The target was a class II aldolase/adducin family protein from Chloroflexota.

Target sequence: MKWEKERKAVLETACKMLELGLTVGSSGNVSLRLGGEELLAITPSGHYYDELSPEDIIVTDFEGEVIEGEGAPSIELMMHVAIYKARPDVRAIVHFHSPFASVVAVMGDEIPPILEDQKVFLRGEVKVVPHLPPGSKELAEEVVKALGMQNAVILQNHGAVCVGPGLKEALNACLYLEKTAMAFVFATLAGRARLSHPGERRWT

Starting nanobody (VHH), numbered sequentially along the chain: EVQLQASGGGLVQAGGSLRLSCAASRSISEFYIMGWYRQAPGKQRELVASINNEGSTAYPDSVKGRFAISRDNAENTVYLQMNSLKPEDTAVYYCNTVTKDLKTFWGQGTQVTVSS

Predicted starting complex, target first:
């Protein structure tokens, strides 16, 4: 099997995402940039991750052409490709639908810098991308813009995306985003948000 | 269509400096990000430096503090200043860009050789 190690790692990460409660059912997707080439390994569309084997992980180029694997790649493929093009430092992407990130996705408010581990692992604020059709060019462009040099972005009425220099780092960023979103939501409900930077807008 | 022309490579002694240039056929204000990559014989191409349209830069640890990327919008050119060069920096250096419509274009490589 070509790219066996990488395809196994993508599947293991997707299964871990489900186990950790970062998504439910068959939602979400995981990809890994394959080294030195404009190729990526990505989860297929429409499958439960615990029913997949490594050969079900699809390898595509950055034009969306399937190089290895049977079946269709995730419908979010072009969003992953756009991020990889714009962020040469990113080697892994996790798109997920966790509970508190989803609450923020419904709220539509960006998360200001509020926790120290947010600064370390997410690299600052977490922006919210406007609601746009999954798989569209417009969504991919807005995600790249909102992500900037950060490691996390929230998709309004949809879910979230985290990135990293590897699968472990990208998955960890998902956990830190969920923690940060939970803190933001509860602090907001209590009327007690305190920004970490003087001079930033107070939450009301 | 974007044409990128990389230049400034050559032979230099260890500890020396070189400045690479990447001239673009269109205004670089239209680009989302520009980058420099290198490929040594038998190795995979690797990122050396990147600069986005907001001026944010990124470097791998192997060159951080020795290499600096900059851009000049008036000249439609991106530069890579390489200082304190080591023999392991020997490679073909390529520039690339990703345009705002997320298309990728590569320039031709320029050879950098660092002798001991």
């Amino acid at each position: 099997m070509k790219w066996e190690k990488e395809r196994k790692a993508v599947l293991e990460t997707a299964c871990k995402m489900l186990e950790l409660g970062l998504t439910v059912g068959s939602s979400g997707n995981v990809s890994l940039r394959l080294g030195g080439e404009e190729l990526l390994a990505i989860t297929p569309s429409g499958h439960y991750y615990d029913e997949l084997s490594p050969e079900d992980i699809i390898v595509t180029d950055f034009e969306g052409e399937v190089i290895e694997g049977e079946g269709a790649p995730s419908i979010e493929l072009m969003m992953h490709v756009a991020i990889y093009k714009a962020r040469p430092d990113v080697r892994a992407i996790v798109h997920f639908h966790s509970p508190f990130a989803s609450v923020v996705a419904v709220m539509g408010d960006e998360i200001p810098p509020i926790l120290e581990d947010q600064k370390v692992f997410l690299r600052g604020e977490v922006k919210v991308v406007p609601h746009l059709p999954p798989g569209s060019k417009e969504l991919a462009e807005e995600v790249v813009k909102a992500l900037g040099m950060q490691n996390a972005v929230i998709l309004q009425n949809h879910g979230a995306v985290c990135v990293g220099p590897g699968l472990k780092e990208a998955l960890n960023a998902c956990l830190y985003l969920e923690k940060t979103a939970m803190a933001f939501v509860f602090a907001t409900l209590a009327g007690r948000a305190r920004l970490s930077h003087p001079g930033e807008r107070r939450w009301t | 269509e974007v044409q990128l022309q990389a230049s400034g490579g050559g032979l230099v002694q260890a500890g020396g400096s070189l400045r690479l240039s990447c001239a673009a056929s269109r205004s670089i204000s239209e680009f989302y990000i520009m980058g420099w990559y290198r490929q040594a014989p038998g190795k995979q191409r690797e990122l050396v430096a990147s600069i986005n349209n907001e001026g944010s830069t990124a470097y791998p640890d192997s060159v951080k503090g020795r290499f600096a990327i900059s851009r000049d919008n008036a000249e439609n050119t991106v530069y890579l200043q390489m200082n304190s060069l080591k023999p392991e920096d020997t490679a073909v250096y390529y520039c690339n860009t990703v345009t705002k419509d997320l298309k990728t274009f590569w320039g031709q490589g320029t050879q950098v050789t660092v002798s001991s």

Every structure and outcome below came from computation, and none from an experiment.

In step 1, the Y32→F substitution in the binder's CDR1 reduced predicted affinity for the target. The change removed only the hydroxyl from the aromatic ring. Neither the starting design nor the variant could be placed reliably on the target, so no contact could account for the difference. The starting design remained the parent, the best design so far and the basis for the next change.

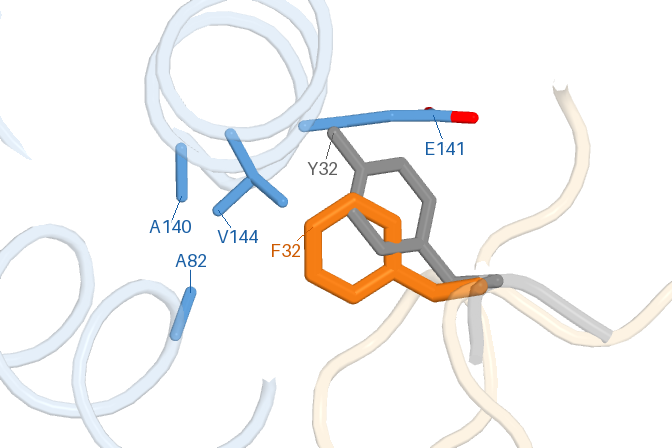
Y32→F near target A82, A140, E141 and V144, with the parent laid onto the variant's pose; the old side chain is gray, the new one orange and target residues blue. Here and below, any dashes link polar atoms that lie close in one sampled model; the discussion ignores those that don't recur across predictions.

Step 2 made Y32→D, and modelled binding deteriorated versus the parent. A short, negatively charged side chain replaced the ring. The position of the binder was again uncertain, which left the result without a structural explanation, and Y32 was kept.

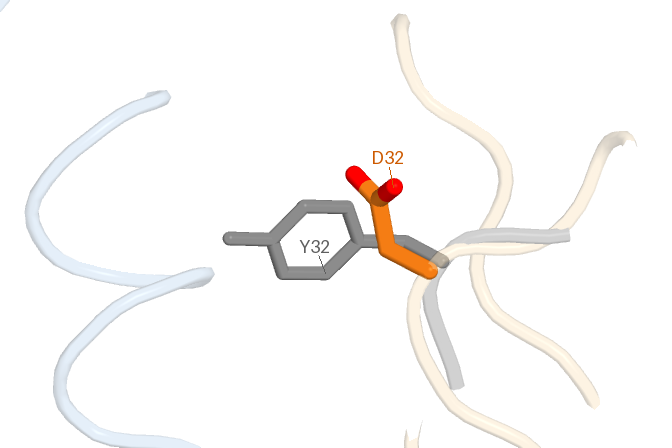
Y32→D, with the parent laid onto the variant's pose and no target residue close enough to draw.

In step 3, S56→N in CDR2 was expected to raise affinity. The binder now settled into a credible pose, with N56 resting against target M149 in a loop. Asparagine is longer than serine and may have reached the methionine more easily, although there was no reliable earlier pose for comparison. This variant became the parent.

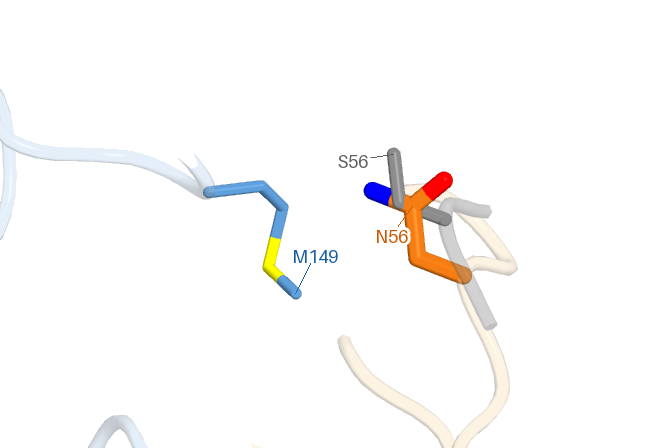
S56→N in the binder, shown with target M149.

Step 4 combined Y32→F with the CDR3 changes V98→L and L102→V, and the set sharply reduced predicted affinity. In the parent, binder Y32 lay against target V144 and binder V98 against target K85. Binder L102 touched target A82 and formed a backbone hydrogen bond to K85. All three thus met helical parts of the target, and the variant had no dependable pose. The loss could not be assigned to any one change, and all were discarded.

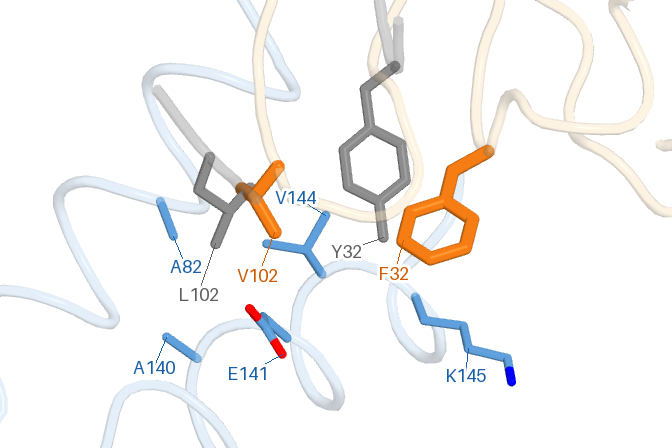
L102→V and Y32→F, shown with target A82, A140, E141, V144 and K145.

With I33→V in CDR1 at step 5, modelled binding improved greatly over the parent. I33 had contacted target P88, whereas V33 contacted both A86 and P88, and binder S50 also came to rest on P88. Removing one methyl group may have let the binder sit closer to these small, nonpolar residues, where a helix gives way to a loop. V33 was carried forward.

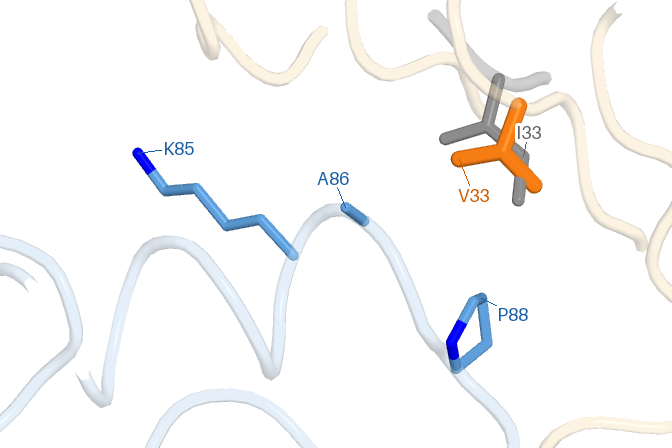
I33→V, shown with target K85, A86 and P88.

In step 6, V33→E was expected to lower affinity severely. Valine had been seated against target A86 and P88, but with glutamate the binder could no longer be positioned with confidence. Alanine and proline side chains cannot compensate a carboxylate for the water it loses on burial, which probably made this a poor place for a charge. V33 stayed.

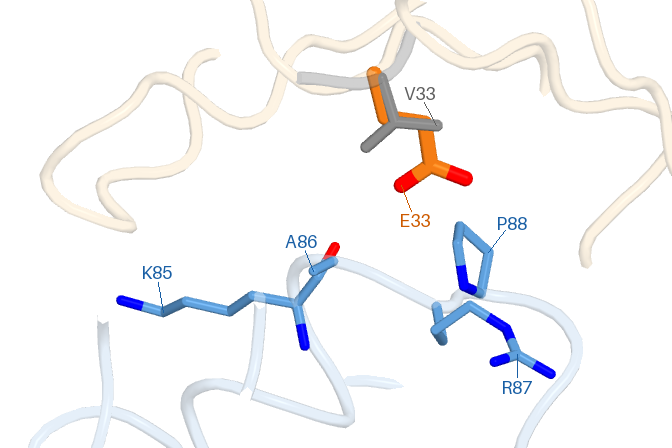
V33→E near target K85, A86, R87 and P88, with the variant laid onto the parent's pose.

Step 7 introduced Y32→R, A58→I in CDR2 and T104→I in CDR3, which together enhanced predicted affinity. Binder Y32 had contacted target A86 and V144, and R32 kept only V144. Binder A58 had just grazed target D89, whereas I58 lay against both D89 and M149. Likewise, I104 made firm contact with target E38 and K85, which T104 had scarcely reached. Elsewhere, binder L102 gained packing against K85, while binder S50 and W106 lost theirs against P88 and E38, respectively.

The larger isoleucines plausibly filled gaps, since even charged residues offer nonpolar carbon along their side chains. No change was isolated in this step, however, and all three entered the parent together.

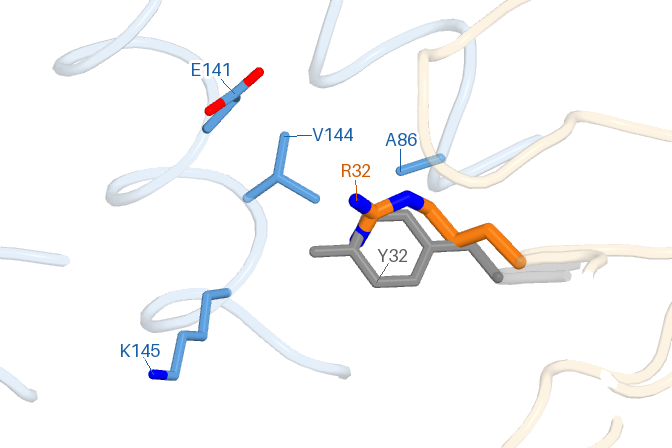
Y32→R, shown with target A86, E141, V144 and K145.

Step 8 made I104→F, and modelled binding deteriorated markedly. The phenylalanine kept the contacts with target E38 and K85 and added one with F62, so lost contacts did not explain the result. A rigid ring may have fitted this space less well than a compact aliphatic side chain. I104 was retained.

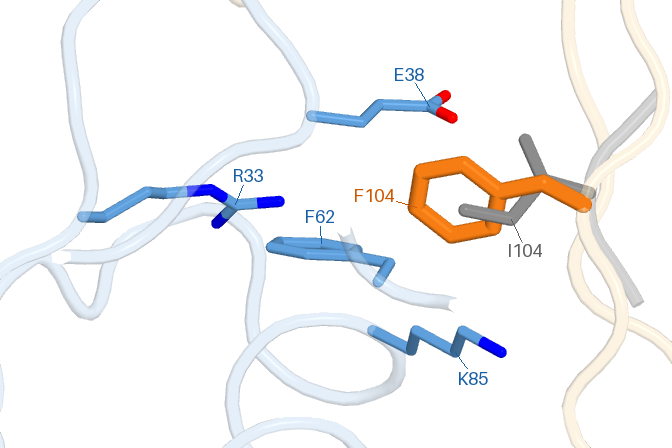
I104→F, shown with target R33, E38, F62 and K85.

In step 9, V98→I was expected to lower affinity substantially. Both side chains lay against target K85, but in the variant binder L102 lost its packing against that lysine. The added methyl group may have crowded the arrangement of CDR3 around K85. The parent kept V98.

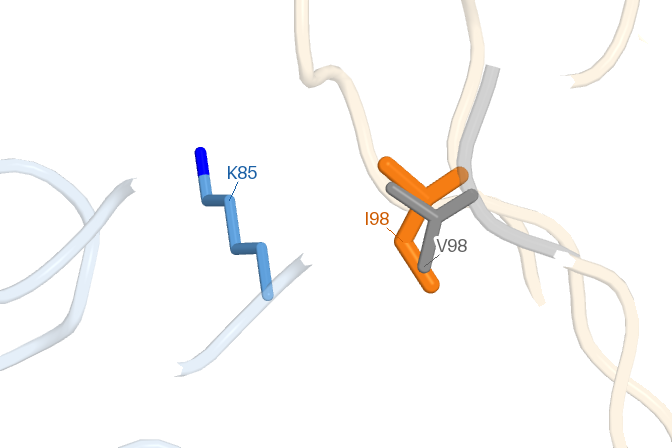
V98→I, shown with target K85.

The R32→Y reversion in step 10 was roughly neutral with respect to predicted affinity. Arginine had rested on target V144, whereas tyrosine only brushed K145. Binder V33 also lost its contacts with target A86 and P88, and binder L102 its packing against K85. The contacts did not explain why these losses cost so little. The result suggested that the gain in step 7 owed more to one or both isoleucines than to arginine. With no improvement, R32 stayed in the parent.

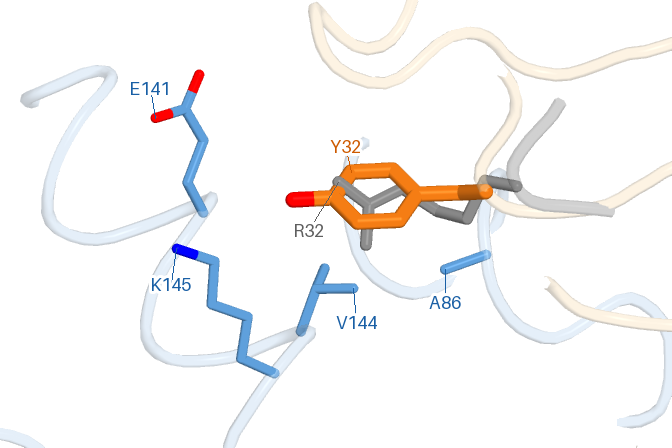
R32→Y, shown with target A86, E141, V144 and K145.

With L102→F at step 11, modelled binding improved over the parent. Phenylalanine preserved leucine's contacts with target A82 and K85, including the backbone hydrogen bond, and extended to E141 and V144. Binder R32 lost its contact with V144, and binder V33 its contact with P88. The larger hydrophobic side chain appeared to suit the space between the two helical segments of the target, and F102 was carried forward.

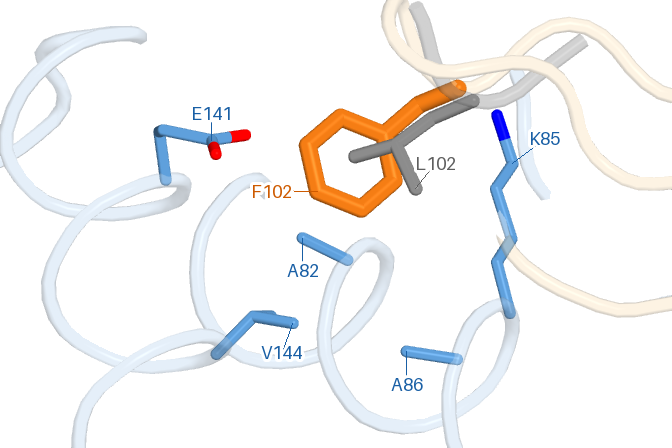
L102→F, shown with target A82, K85, A86, E141 and V144.

In step 12, F102→R was expected to weaken binding greatly. The contacts made by the ring gave way to a model with no trustworthy pose. Although target E141 offered a possible charge partner, the site also held nonpolar A82 and V144 and positively charged K85, a setting likely to disfavor arginine. F102 was kept.

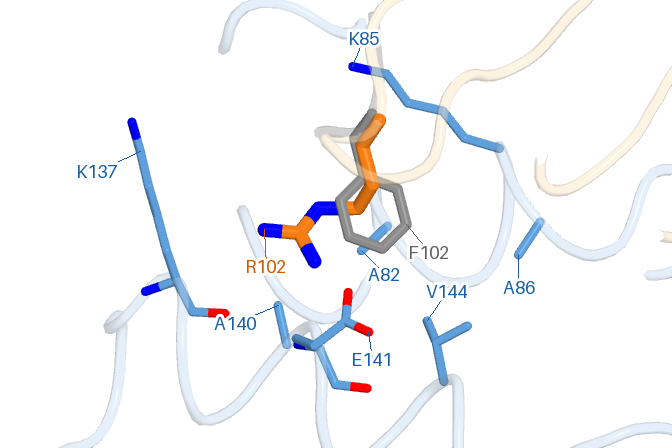
F102→R near target A82, K85, A86, K137, A140, E141 and V144, with the variant laid onto the parent's pose.

The S50→R substitution in CDR2 at step 13 strongly reduced predicted affinity. Serine had been in marginal contact with target P88. The variant adopted a different pose, in which R50 formed a hydrogen bond to the backbone of target E51 and salt bridges with target E55 and D56. Arginine may have been too large for the original interface, and its new polar contacts apparently did not make up for the move. The change was dropped.

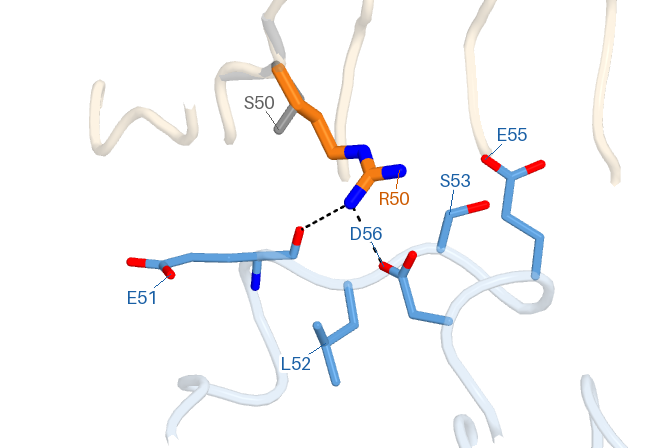
S50→R with target E51, L52, S53, E55 and D56, with the parent laid onto the variant's pose.

Step 14 made N52→D in CDR2, and modelled binding held about steady. The two side chains are similar in size, and each only skimmed target M149. The position seemed peripheral enough to tolerate a negative charge without benefiting from it, and N52 remained.

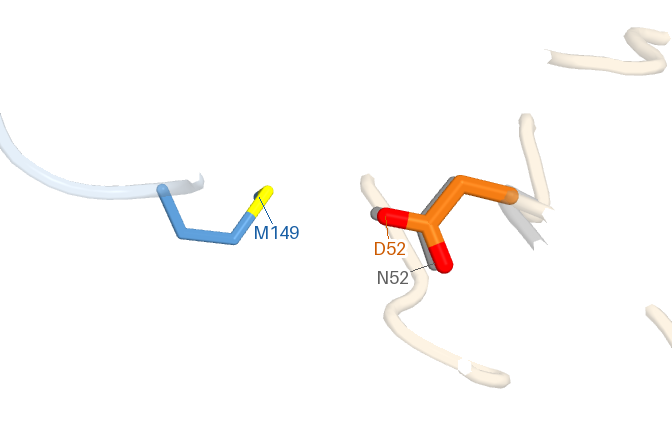
N52→D, shown with target M149.

In step 15, S50→I was expected to lower affinity sharply. Isoleucine lay against target P88 and M149, and binder Y37, L47 and N52 gained contacts with target P88, D89 and M149, respectively. However, binder W106 lost its hydrogen bond to target E38. The added bulk may have shifted the binder at the expense of that bond. Both larger replacements at position 50 had fared poorly, and serine was retained.

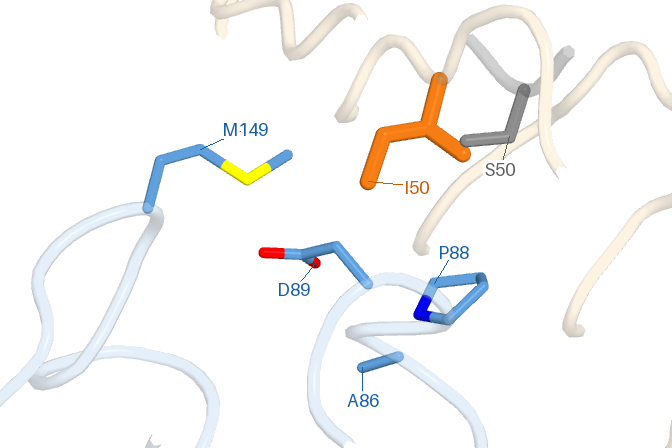
S50→I, shown with target A86, P88, D89 and M149.

The F102→M substitution in step 16 was approximately neutral for predicted affinity. Methionine kept the contacts with target A82 and K85 and the backbone hydrogen bond, but not the contacts with E141 and V144. Because leucine had made the same contacts as methionine, reaching E141 and V144 could not fully explain the gain in step 11. A long or broad hydrophobic side chain may simply have fitted better than leucine. F102 stayed in the parent.

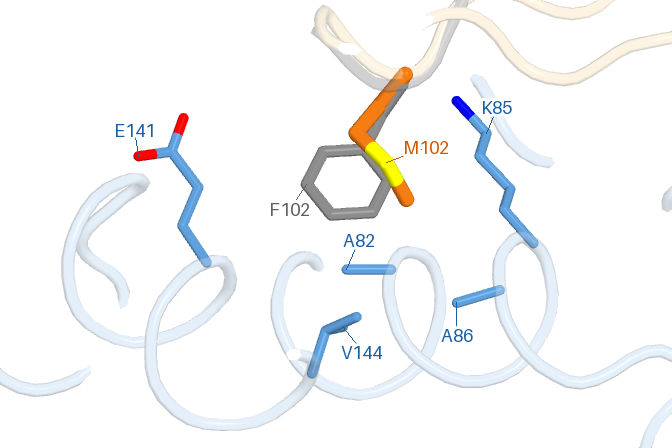
F102→M, shown with target A82, K85, A86, E141 and V144.

The best design overall was the one from step 11, carrying Y32→R, I33→V, S56→N, A58→I, L102→F and T104→I. It had a confidently modelled interface and was predicted to bind far better than the starting nanobody.

Final sequence: EVQLQASGGGLVQAGGSLRLSCAASRSISEFRVMGWYRQAPGKQRELVASINNEGNTIYPDSVKGRFAISRDNAENTVYLQMNSLKPEDTAVYYCNTVTKDFKIFWGQGTQVTVSS

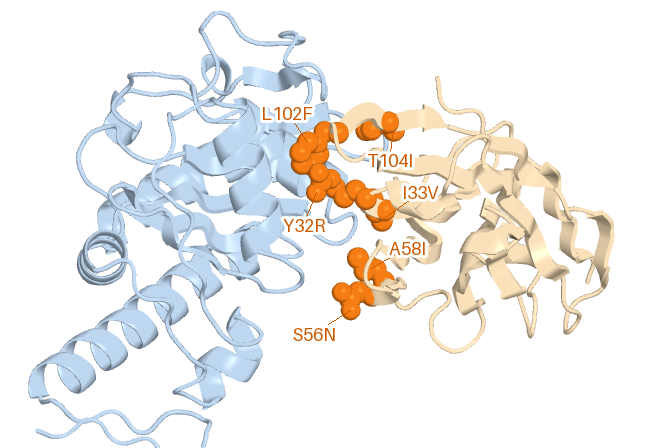
The final complex, with the target in pale blue, the binder in pale orange and side chains that differ from the start as orange spheres.

Overall, the predictions favored a binder that surrounded target K85 with hydrophobic CDR3 side chains of well-matched size. These were valine at 98, isoleucine at 104, and phenylalanine or methionine at 102, with a backbone hydrogen bond from 102 to K85. On the target's loops, binder N56 and I58 met M149, and I58 also met D89. From the framework, L47 lay against target P88, Q44 lay against target G35, and W106 formed a hydrogen bond to target E38. Binder R32 contacted target A86 and formed a salt bridge with E141 in the final model, although tyrosine had served about as well in an earlier parent.

The predictions also favored small side chains facing target P88, namely valine at 33 and serine at 50, while position 52 accepted asparagine or aspartate. They argued against glutamate at 33, arginine at 102 and added bulk at 50, 98 or 104, even where a larger side chain made more contacts.